The target is the PRC barrel domain of ribosome maturation factor RimM from Clostridium botulinum.

Target sequence: EADTHYVVDLVGCMVYDSDNVELGKIFDVISTPSNDVYWIKEPKQLLIPVLKDIVLDINIDNKKIVIKPVRQW

Starting nanobody, numbered sequentially along the chain rather than by an antibody scheme: QVQLVESGGGLVQAGGSLRLSCAASGRTDGIYAIGWFRQAPGKERESVAAILIKPDSTHYADSVKGRFTISRDNSKNTVYLQMNSLKPEDTAVYYCAAGDFRYIDYEDSYDYWGQGTQVTVSS

In silico complex, binder last:
């Protein structure tokens, strides 16, 4: 399935905010009725809603995701 | 709108146990985390424990690991905090909080708060 394929590609990507602060690797992707949620488990648990104004860039080839700083959500 | 009601607080001797309950009502379809916070007199409010609704994961402050257990009722919108081996330093007002995203141990991540329940641990 397309969603299962994307989860495999996303798990392990490192997440940074747009200020270059490293937040942790995606441990799993949670499906909800409204949107997917990226779950970072280490070093600090963070739930990132997959919304266009929060998830700014996804680069699967480089294993890098950029998000809006949490304080700005 | 979500309403949270804490119960189960009281006076207990050191070494004793209490079980706090947090009952959620209203529109809970946007709640992904429920946490317990506490505030002792003259101190800042601090995270104690939190549980994600899905994927059913827990977090504990270092000061309570091994002594406190957060859990949730499968059939209800109720979260529990089992507090064992209580110490005088656990004395505080305990608050239940609910939120949808962000860091599960930051109070800024929680949009809905209960009124608090007093826990007093005597030596």
């Amino acid at each position: 399935e397309a969603d299962t394929h994307y989860v495999v590609d996303l798990v392990g990507c490192m997440v940074y905010d747009s200020d270059n602060v490293e937040l942790g690797k995606i441990f799993d992707v949670i499906s909800t009725p409204s949107n997917d949620v990226y779950w970072i488990k280490e070093p600090k648990q963070l739930l990132i809603p997959v919304l266009k104004d929060i998830v700014l860039d996804i680069n699967i080839d480089n294993k890098k995701i950029v998000i809006k700083p949490v304080r700005q959500w | 709108q979500v309403q949270l009601v804490e119960s189960g607080g009281g006076l207990v001797q050191a070494g004793g146990s209490l079980r706090l309950s947090c009952a959620a009502s209203g529109r809970t379809d946007g709640i992904y985390a429920i946490g317990w916070f506490r505030q002792a007199p003259g101190k800042e409010r601090e995270s104690v424990a939190a549980i994600l609704i899905k994927p059913d994961s827990t977090h504990y402050a270092d000061s309570v690991k091994g002594r406190f257990t957060i859990s949730r009722d499968n059939s209800k919108n109720t979260v529990y905090l089992q507090m064992n081996s209580l110490k005088p330093e656990d004395t505080a007002v305990y608050y239940c909080a609910a939120g949808d995203f962000r860091y599960i141990d930051y109070e800024d991540s929680y949009d809905y708060w209960g009124q608090g329940t007093q826990v007093t641990v005597s030596s």

All structures here are predictions, and the effect of each mutation is inferred from the modelled interface rather than measured.

The first round makes D105P in the binder's CDR3, which may render it less potent at binding the target than the starting design. The model cannot place the binder reliably with either residue, so there are no contacts to compare. Proline removes a negative charge and constrains the backbone, and either change could be responsible. The starting sequence remains the working design.

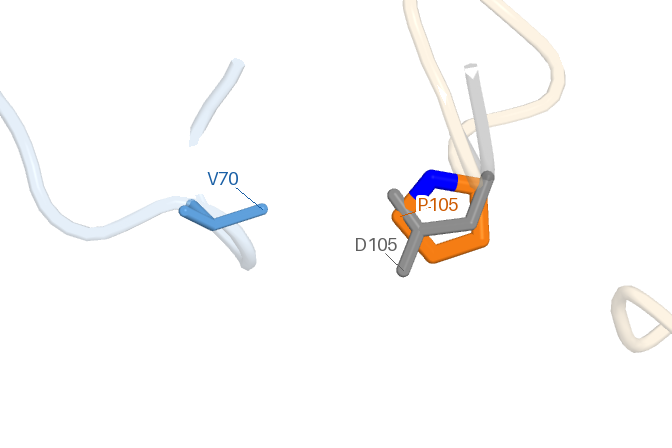
D105P is shown near target V70 with the old binder laid onto the new pose, the old side chain in gray, the new one in orange and target residues in blue. Throughout, dashed lines are the polar contacts of just the one model drawn; the discussion ignores those that don't recur across predictions.

Next comes K54Y in CDR2, and predicted binding holds steady. Whereas the working design has no dependable placement, the variant settles with its tyrosine against T32 and P33 in a target loop. Aromatic rings often sit well against proline, but this contact brings no clear advantage, and K54 stays.

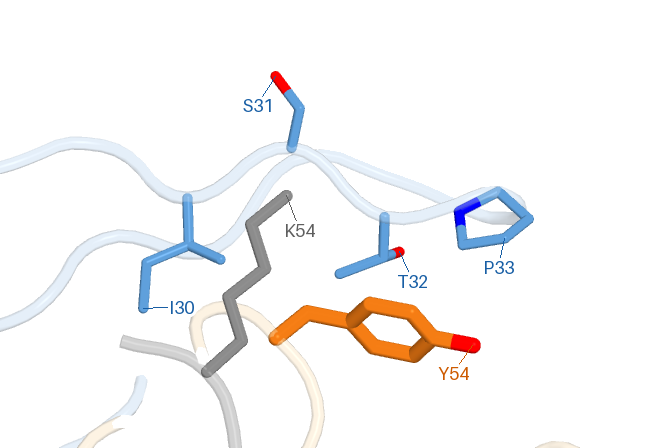
K54Y is shown with target I30, S31, T32 and P33.

For Y103N in CDR3, the computed verdict is detrimental. The binder's position is uncertain both before and after, so contacts offer no explanation. Asparagine is much smaller and more polar than tyrosine, and the loss of the ring's broad surface may be what matters. Y103 is retained.

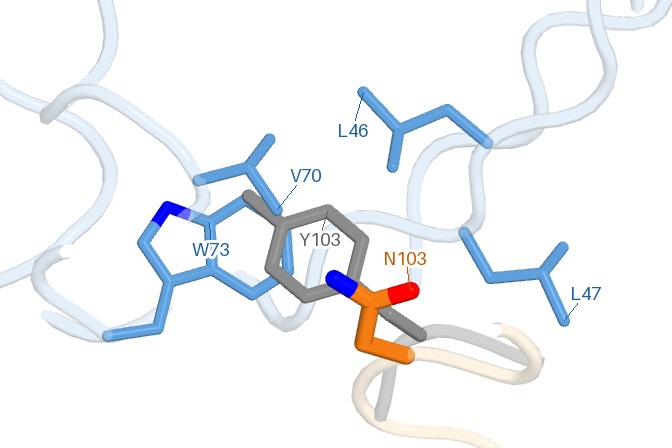
Y103N is shown with target L46, L47, V70 and W73, the old binder laid onto the new pose.

As a variant of the working design, R102L is expected to be a weaker binder. This CDR3 mutation trades a long, flexible, charged side chain for a branched hydrophobic one. Again neither complex is modelled with enough certainty to say why, and the mutation is dropped.

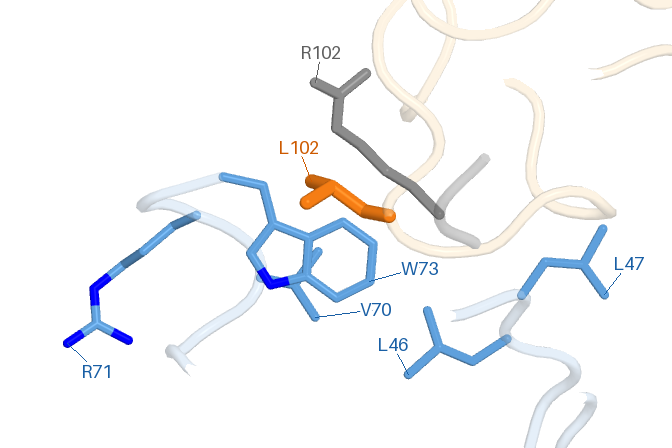
R102L is shown with target L46, L47, V70, R71 and W73.

Here P55V, in CDR2, raises predicted binding. The binder goes from an uncertain placement to a well-defined one, with V55 resting against I30 and W39 on the target's strands. A small, branched hydrocarbon suits these nonpolar neighbors. Removing proline also frees the backbone and restores an amide hydrogen, so the gain could come from loop shape as well as packing. P55V joins the working design.

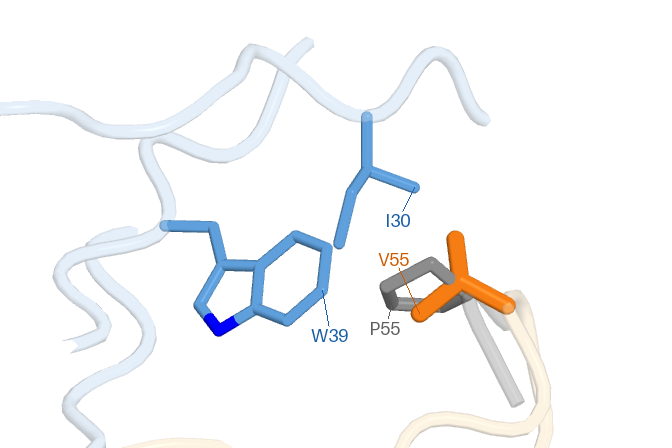
P55V is shown with target I30 and W39.

Y32D, in CDR1, is likely a major setback. In the working design, the binder's Y32 lies against the target's T32, and with aspartate the model no longer finds a convincing arrangement for the complex. One possible reason is that a carboxylate is costly to shield from water without a positive partner. Since size and charge change together, this round cannot separate them. Y32 stays.

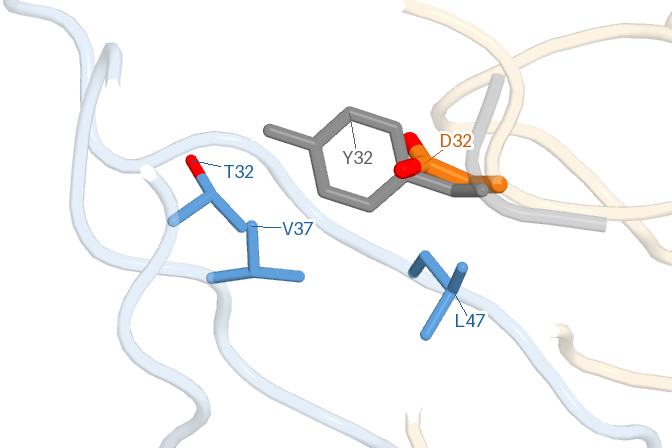
Binder Y32D is shown with target T32, V37 and L47.

L52Y, in CDR2, may leave the binder less potent than the working design. Leucine nestles against the target's W39 and L47, two hydrophobic strand residues, whereas the tyrosine variant cannot be positioned reliably. A longer, rigid ring with a polar tip may fit poorly where a compact aliphatic group sits comfortably. The mutation is set aside.

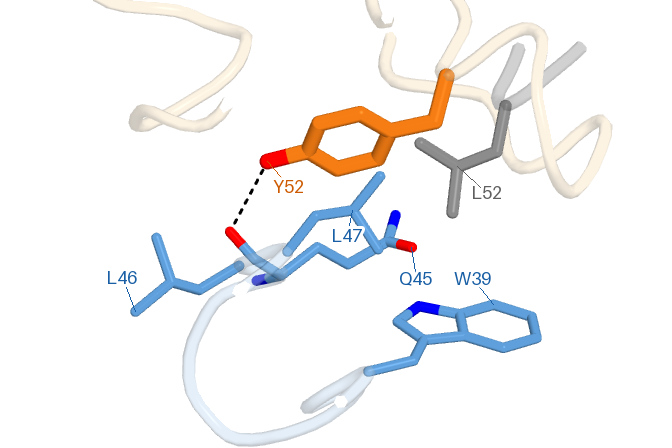
L52Y is shown with target W39, Q45, L46 and L47.

The following round tries L52M, and binding drops according to the model. Methionine is hydrophobic and close to leucine in volume, yet the defined complex, with its contacts to target W39 and L47, again gives way to an uncertain one. Taken with the tyrosine result, this suggests that the site favors leucine's branched shape and that hydrophobicity alone is not enough. L52 is kept.

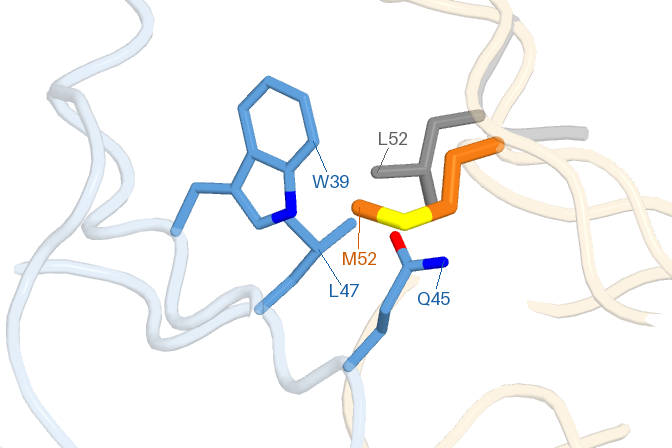
L52M is shown with target W39, Q45 and L47.

The prediction for F101V, in CDR3, is unfavorable. Phenylalanine reaches across a nonpolar patch formed by the target's V37, L47, P49 and W73. With valine, the binder's placement becomes doubtful. Valine is also nonpolar, but it is probably too short to span these residues as the ring does. The working design keeps F101.

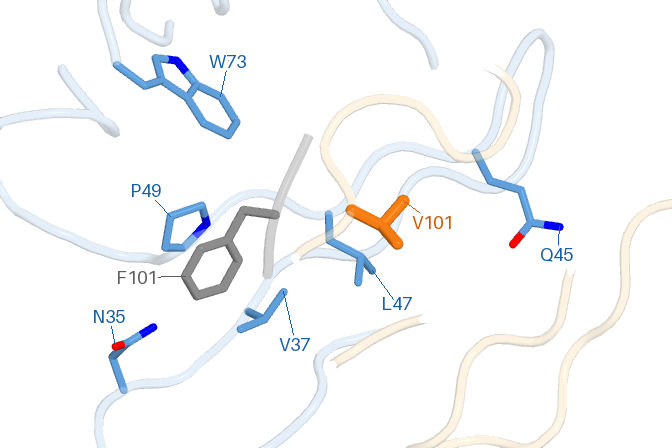
F101V is shown with target N35, V37, Q45, L47, P49 and W73.

The R102H variant is predicted to be about as effective a binder as the working design. Arginine touches the target's V70 and W73, while its backbone hydrogen-bonds to the backbone of target L47. Histidine preserves that bond and the V70 contact but gives up W73. The lack of a penalty suggests that arginine's contact with W73 adds little on balance. R102 stays.

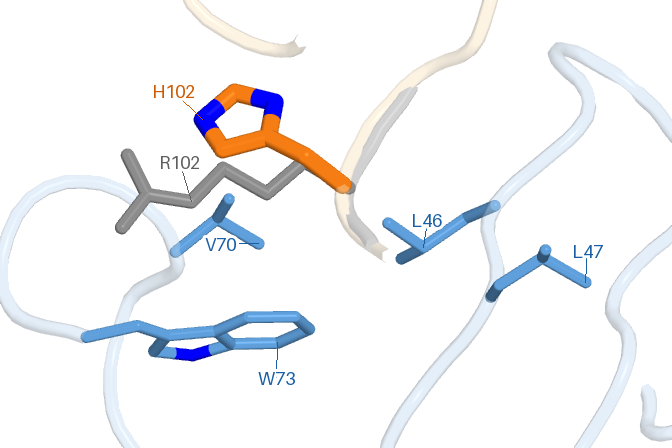
R102H is shown with target L46, L47, V70 and W73.

Here R102G raises modelled binding by a large margin. Glycine loses the side-chain contacts with both target V70 and W73, leaving only the backbone hydrogen bond to L47, so the contacts alone do not explain the gain. Perhaps having no side chain relieves crowding or lets CDR3 settle more comfortably along the target's strand. That would fit the failure of the bulky histidine and leucine to help, although leucine was tested before P55V. R102G is carried forward alongside P55V.

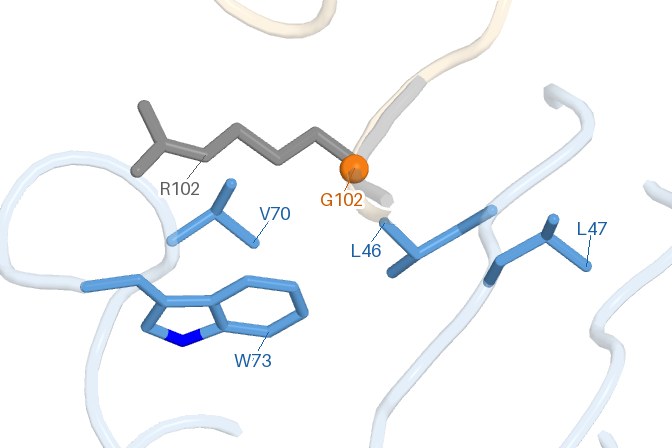
R102G is shown with target L46, L47, V70 and W73.

S57R, in CDR2, is likely a severe step backward. Serine sits against the target's W39 and hydrogen-bonds to its Q45. Arginine still touches W39, but it loses the hydrogen bond and brings a positive charge close to target K41. Elsewhere, the backbone of binder T58 loses its own bond to Q45, and binder Y32 loses contact with target L47. Charge repulsion and added bulk plausibly disturb the neighboring interface as well as the site itself. S57 is retained.

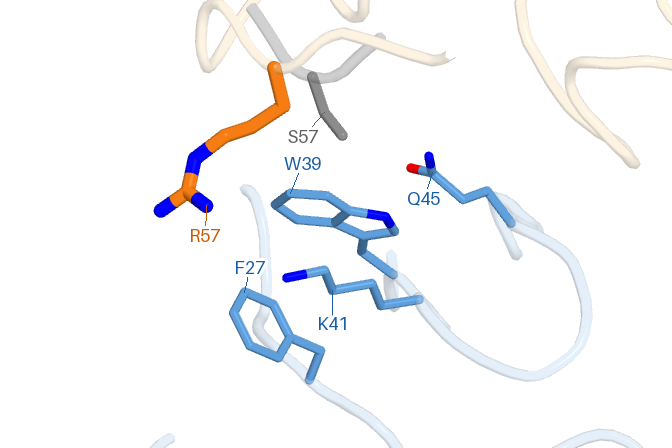
S57R is shown with target F27, W39, K41 and Q45.

Y32N may render the binder more potent than the working design. The CDR1 tyrosine now lies against the target's T32, V37 and L47, and asparagine only grazes them. Meanwhile, binder K54 gains a contact with target T32, so the smaller residue may allow CDR2 to settle closer. Aspartate is nearly the same size and fared much worse, which points toward its charge as the problem, though that test came before R102G. Y32N joins the working design.

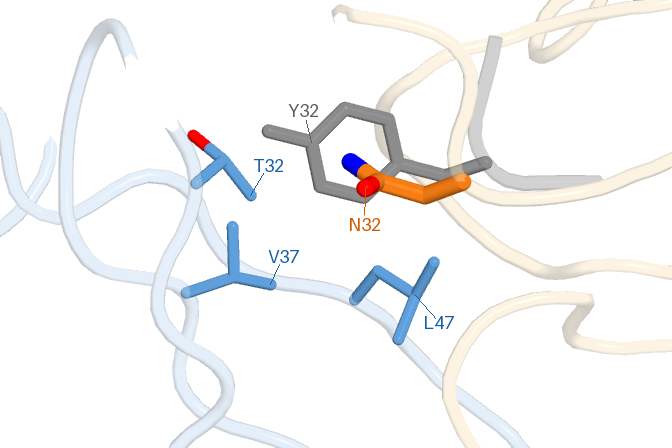
Binder Y32N is shown with target T32, V37 and L47.

With H59Y in CDR2, computed binding is essentially unchanged. Histidine and tyrosine each only brush the target's Q45, so the larger ring finds little more to do. Binder N32 makes closer contact with target L47 in this variant, without an evident benefit. Position 59 appears peripheral, and H59 stays.

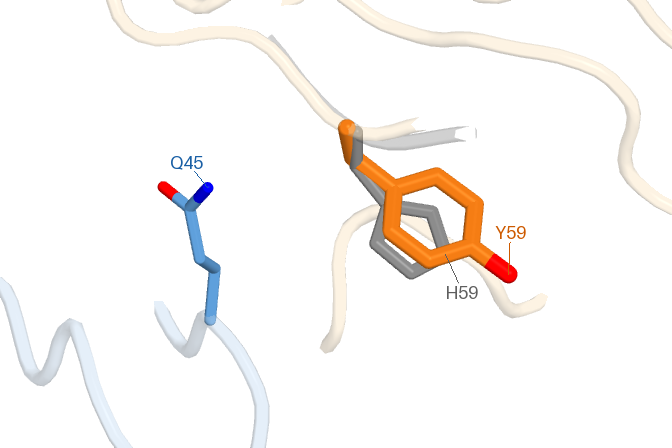
H59Y is shown with target Q45.

Y103I, in CDR3, is judged detrimental by the model. Tyrosine spans the target's K44 in a loop, L46 in a strand and V70 in a helix, whereas isoleucine keeps only K44. Binder N32 gains contact with target L47, but binder K54 loses target T32. Isoleucine is hydrophobic enough for this surface, so it probably lacks the ring's reach and flat shape. The mutation is not kept.

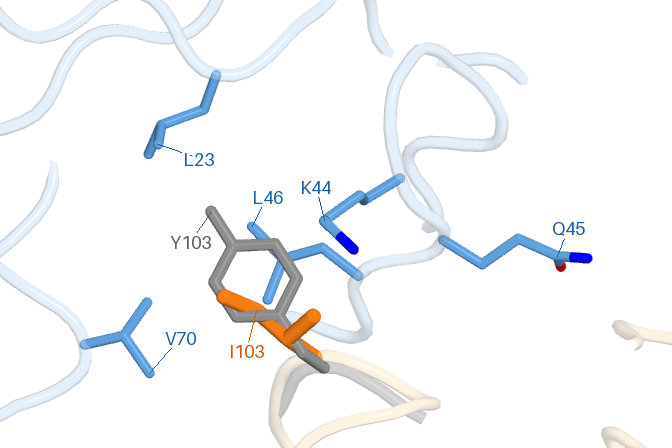
Y103I is shown with target L23, K44, Q45, L46 and V70.

As a variant of the working design, Y103Q is predicted to be a much weaker binder. Glutamine also holds on to target K44 while losing L46 and V70, and binder Y106 loses its own contact with K44. A polar amide is presumably a poor substitute beside these nonpolar residues. Asparagine, isoleucine and glutamine all fall short at this position, consistent with a need for a large aromatic side chain. Y103 stays.

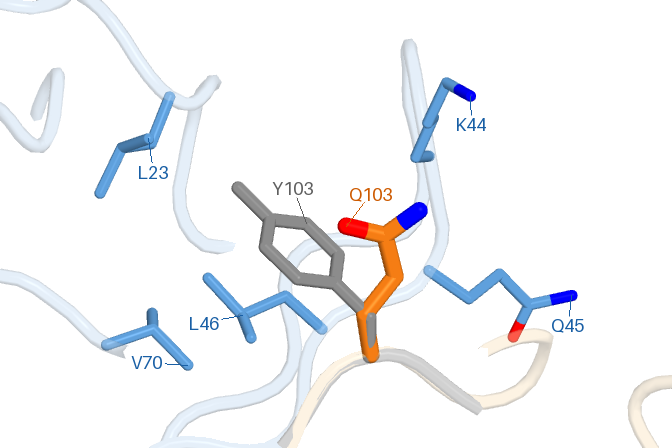
Y103Q is shown with target L23, K44, Q45, L46 and V70.

The best design overall carries Y32N, P55V and R102G. It is predicted to bind far better than the starting nanobody, and its interface is modelled with confidence.

Final sequence: QVQLVESGGGLVQAGGSLRLSCAASGRTDGINAIGWFRQAPGKERESVAAILIKVDSTHYADSVKGRFTISRDNSKNTVYLQMNSLKPEDTAVYYCAAGDFGYIDYEDSYDYWGQGTQVTVSS

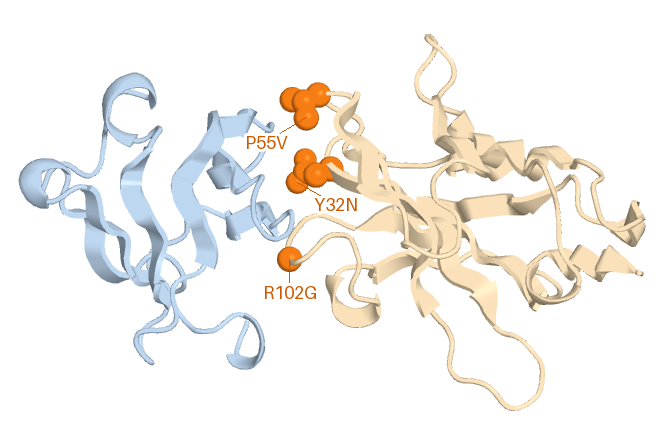
The whole final complex is shown with the target in pale blue, the binder in pale orange and the side chains that differ from the start as orange spheres.

The predictions favor a binder that covers this target's nonpolar strand residues with well-fitted side chains from CDR2 and CDR3. In CDR2, that means leucine at 52 against target W39 and L47, and a compact hydrophobic residue such as valine at 55 against I30 and W39. Position 57 does best small and polar, with S57 and the backbone of T58 both hydrogen-bonding to target Q45. Binder K54 lies against target I30 and T32, although tyrosine was tolerated there early on, as it later was at the peripheral position 59.

In CDR3, the predictions favor a glycine between two aromatic rings. F101 covers target V37, P49 and W73, Y103 covers K44, L46 and V70, and G102 bonds through its backbone to L47. Binder I104 adds a backbone hydrogen bond and side-chain contact with target Q45, while D105 forms a salt bridge with K44 and Y106 rests against the same lysine. The roles of I104 and Y106 come from the modelled structure alone, since neither is mutated. In CDR1, the small, neutral asparagine is preferred at position 32.

The changes to avoid, by these predictions, are a negative charge at binder position 32, a long positive side chain at 57 near target K41, tyrosine or methionine at 52, proline at 55 or 105, and smaller replacements for the rings at 101 and 103. Extra contact is not always the goal, since positions 32 and 102 both fare best in the model with residues that touch less of the target.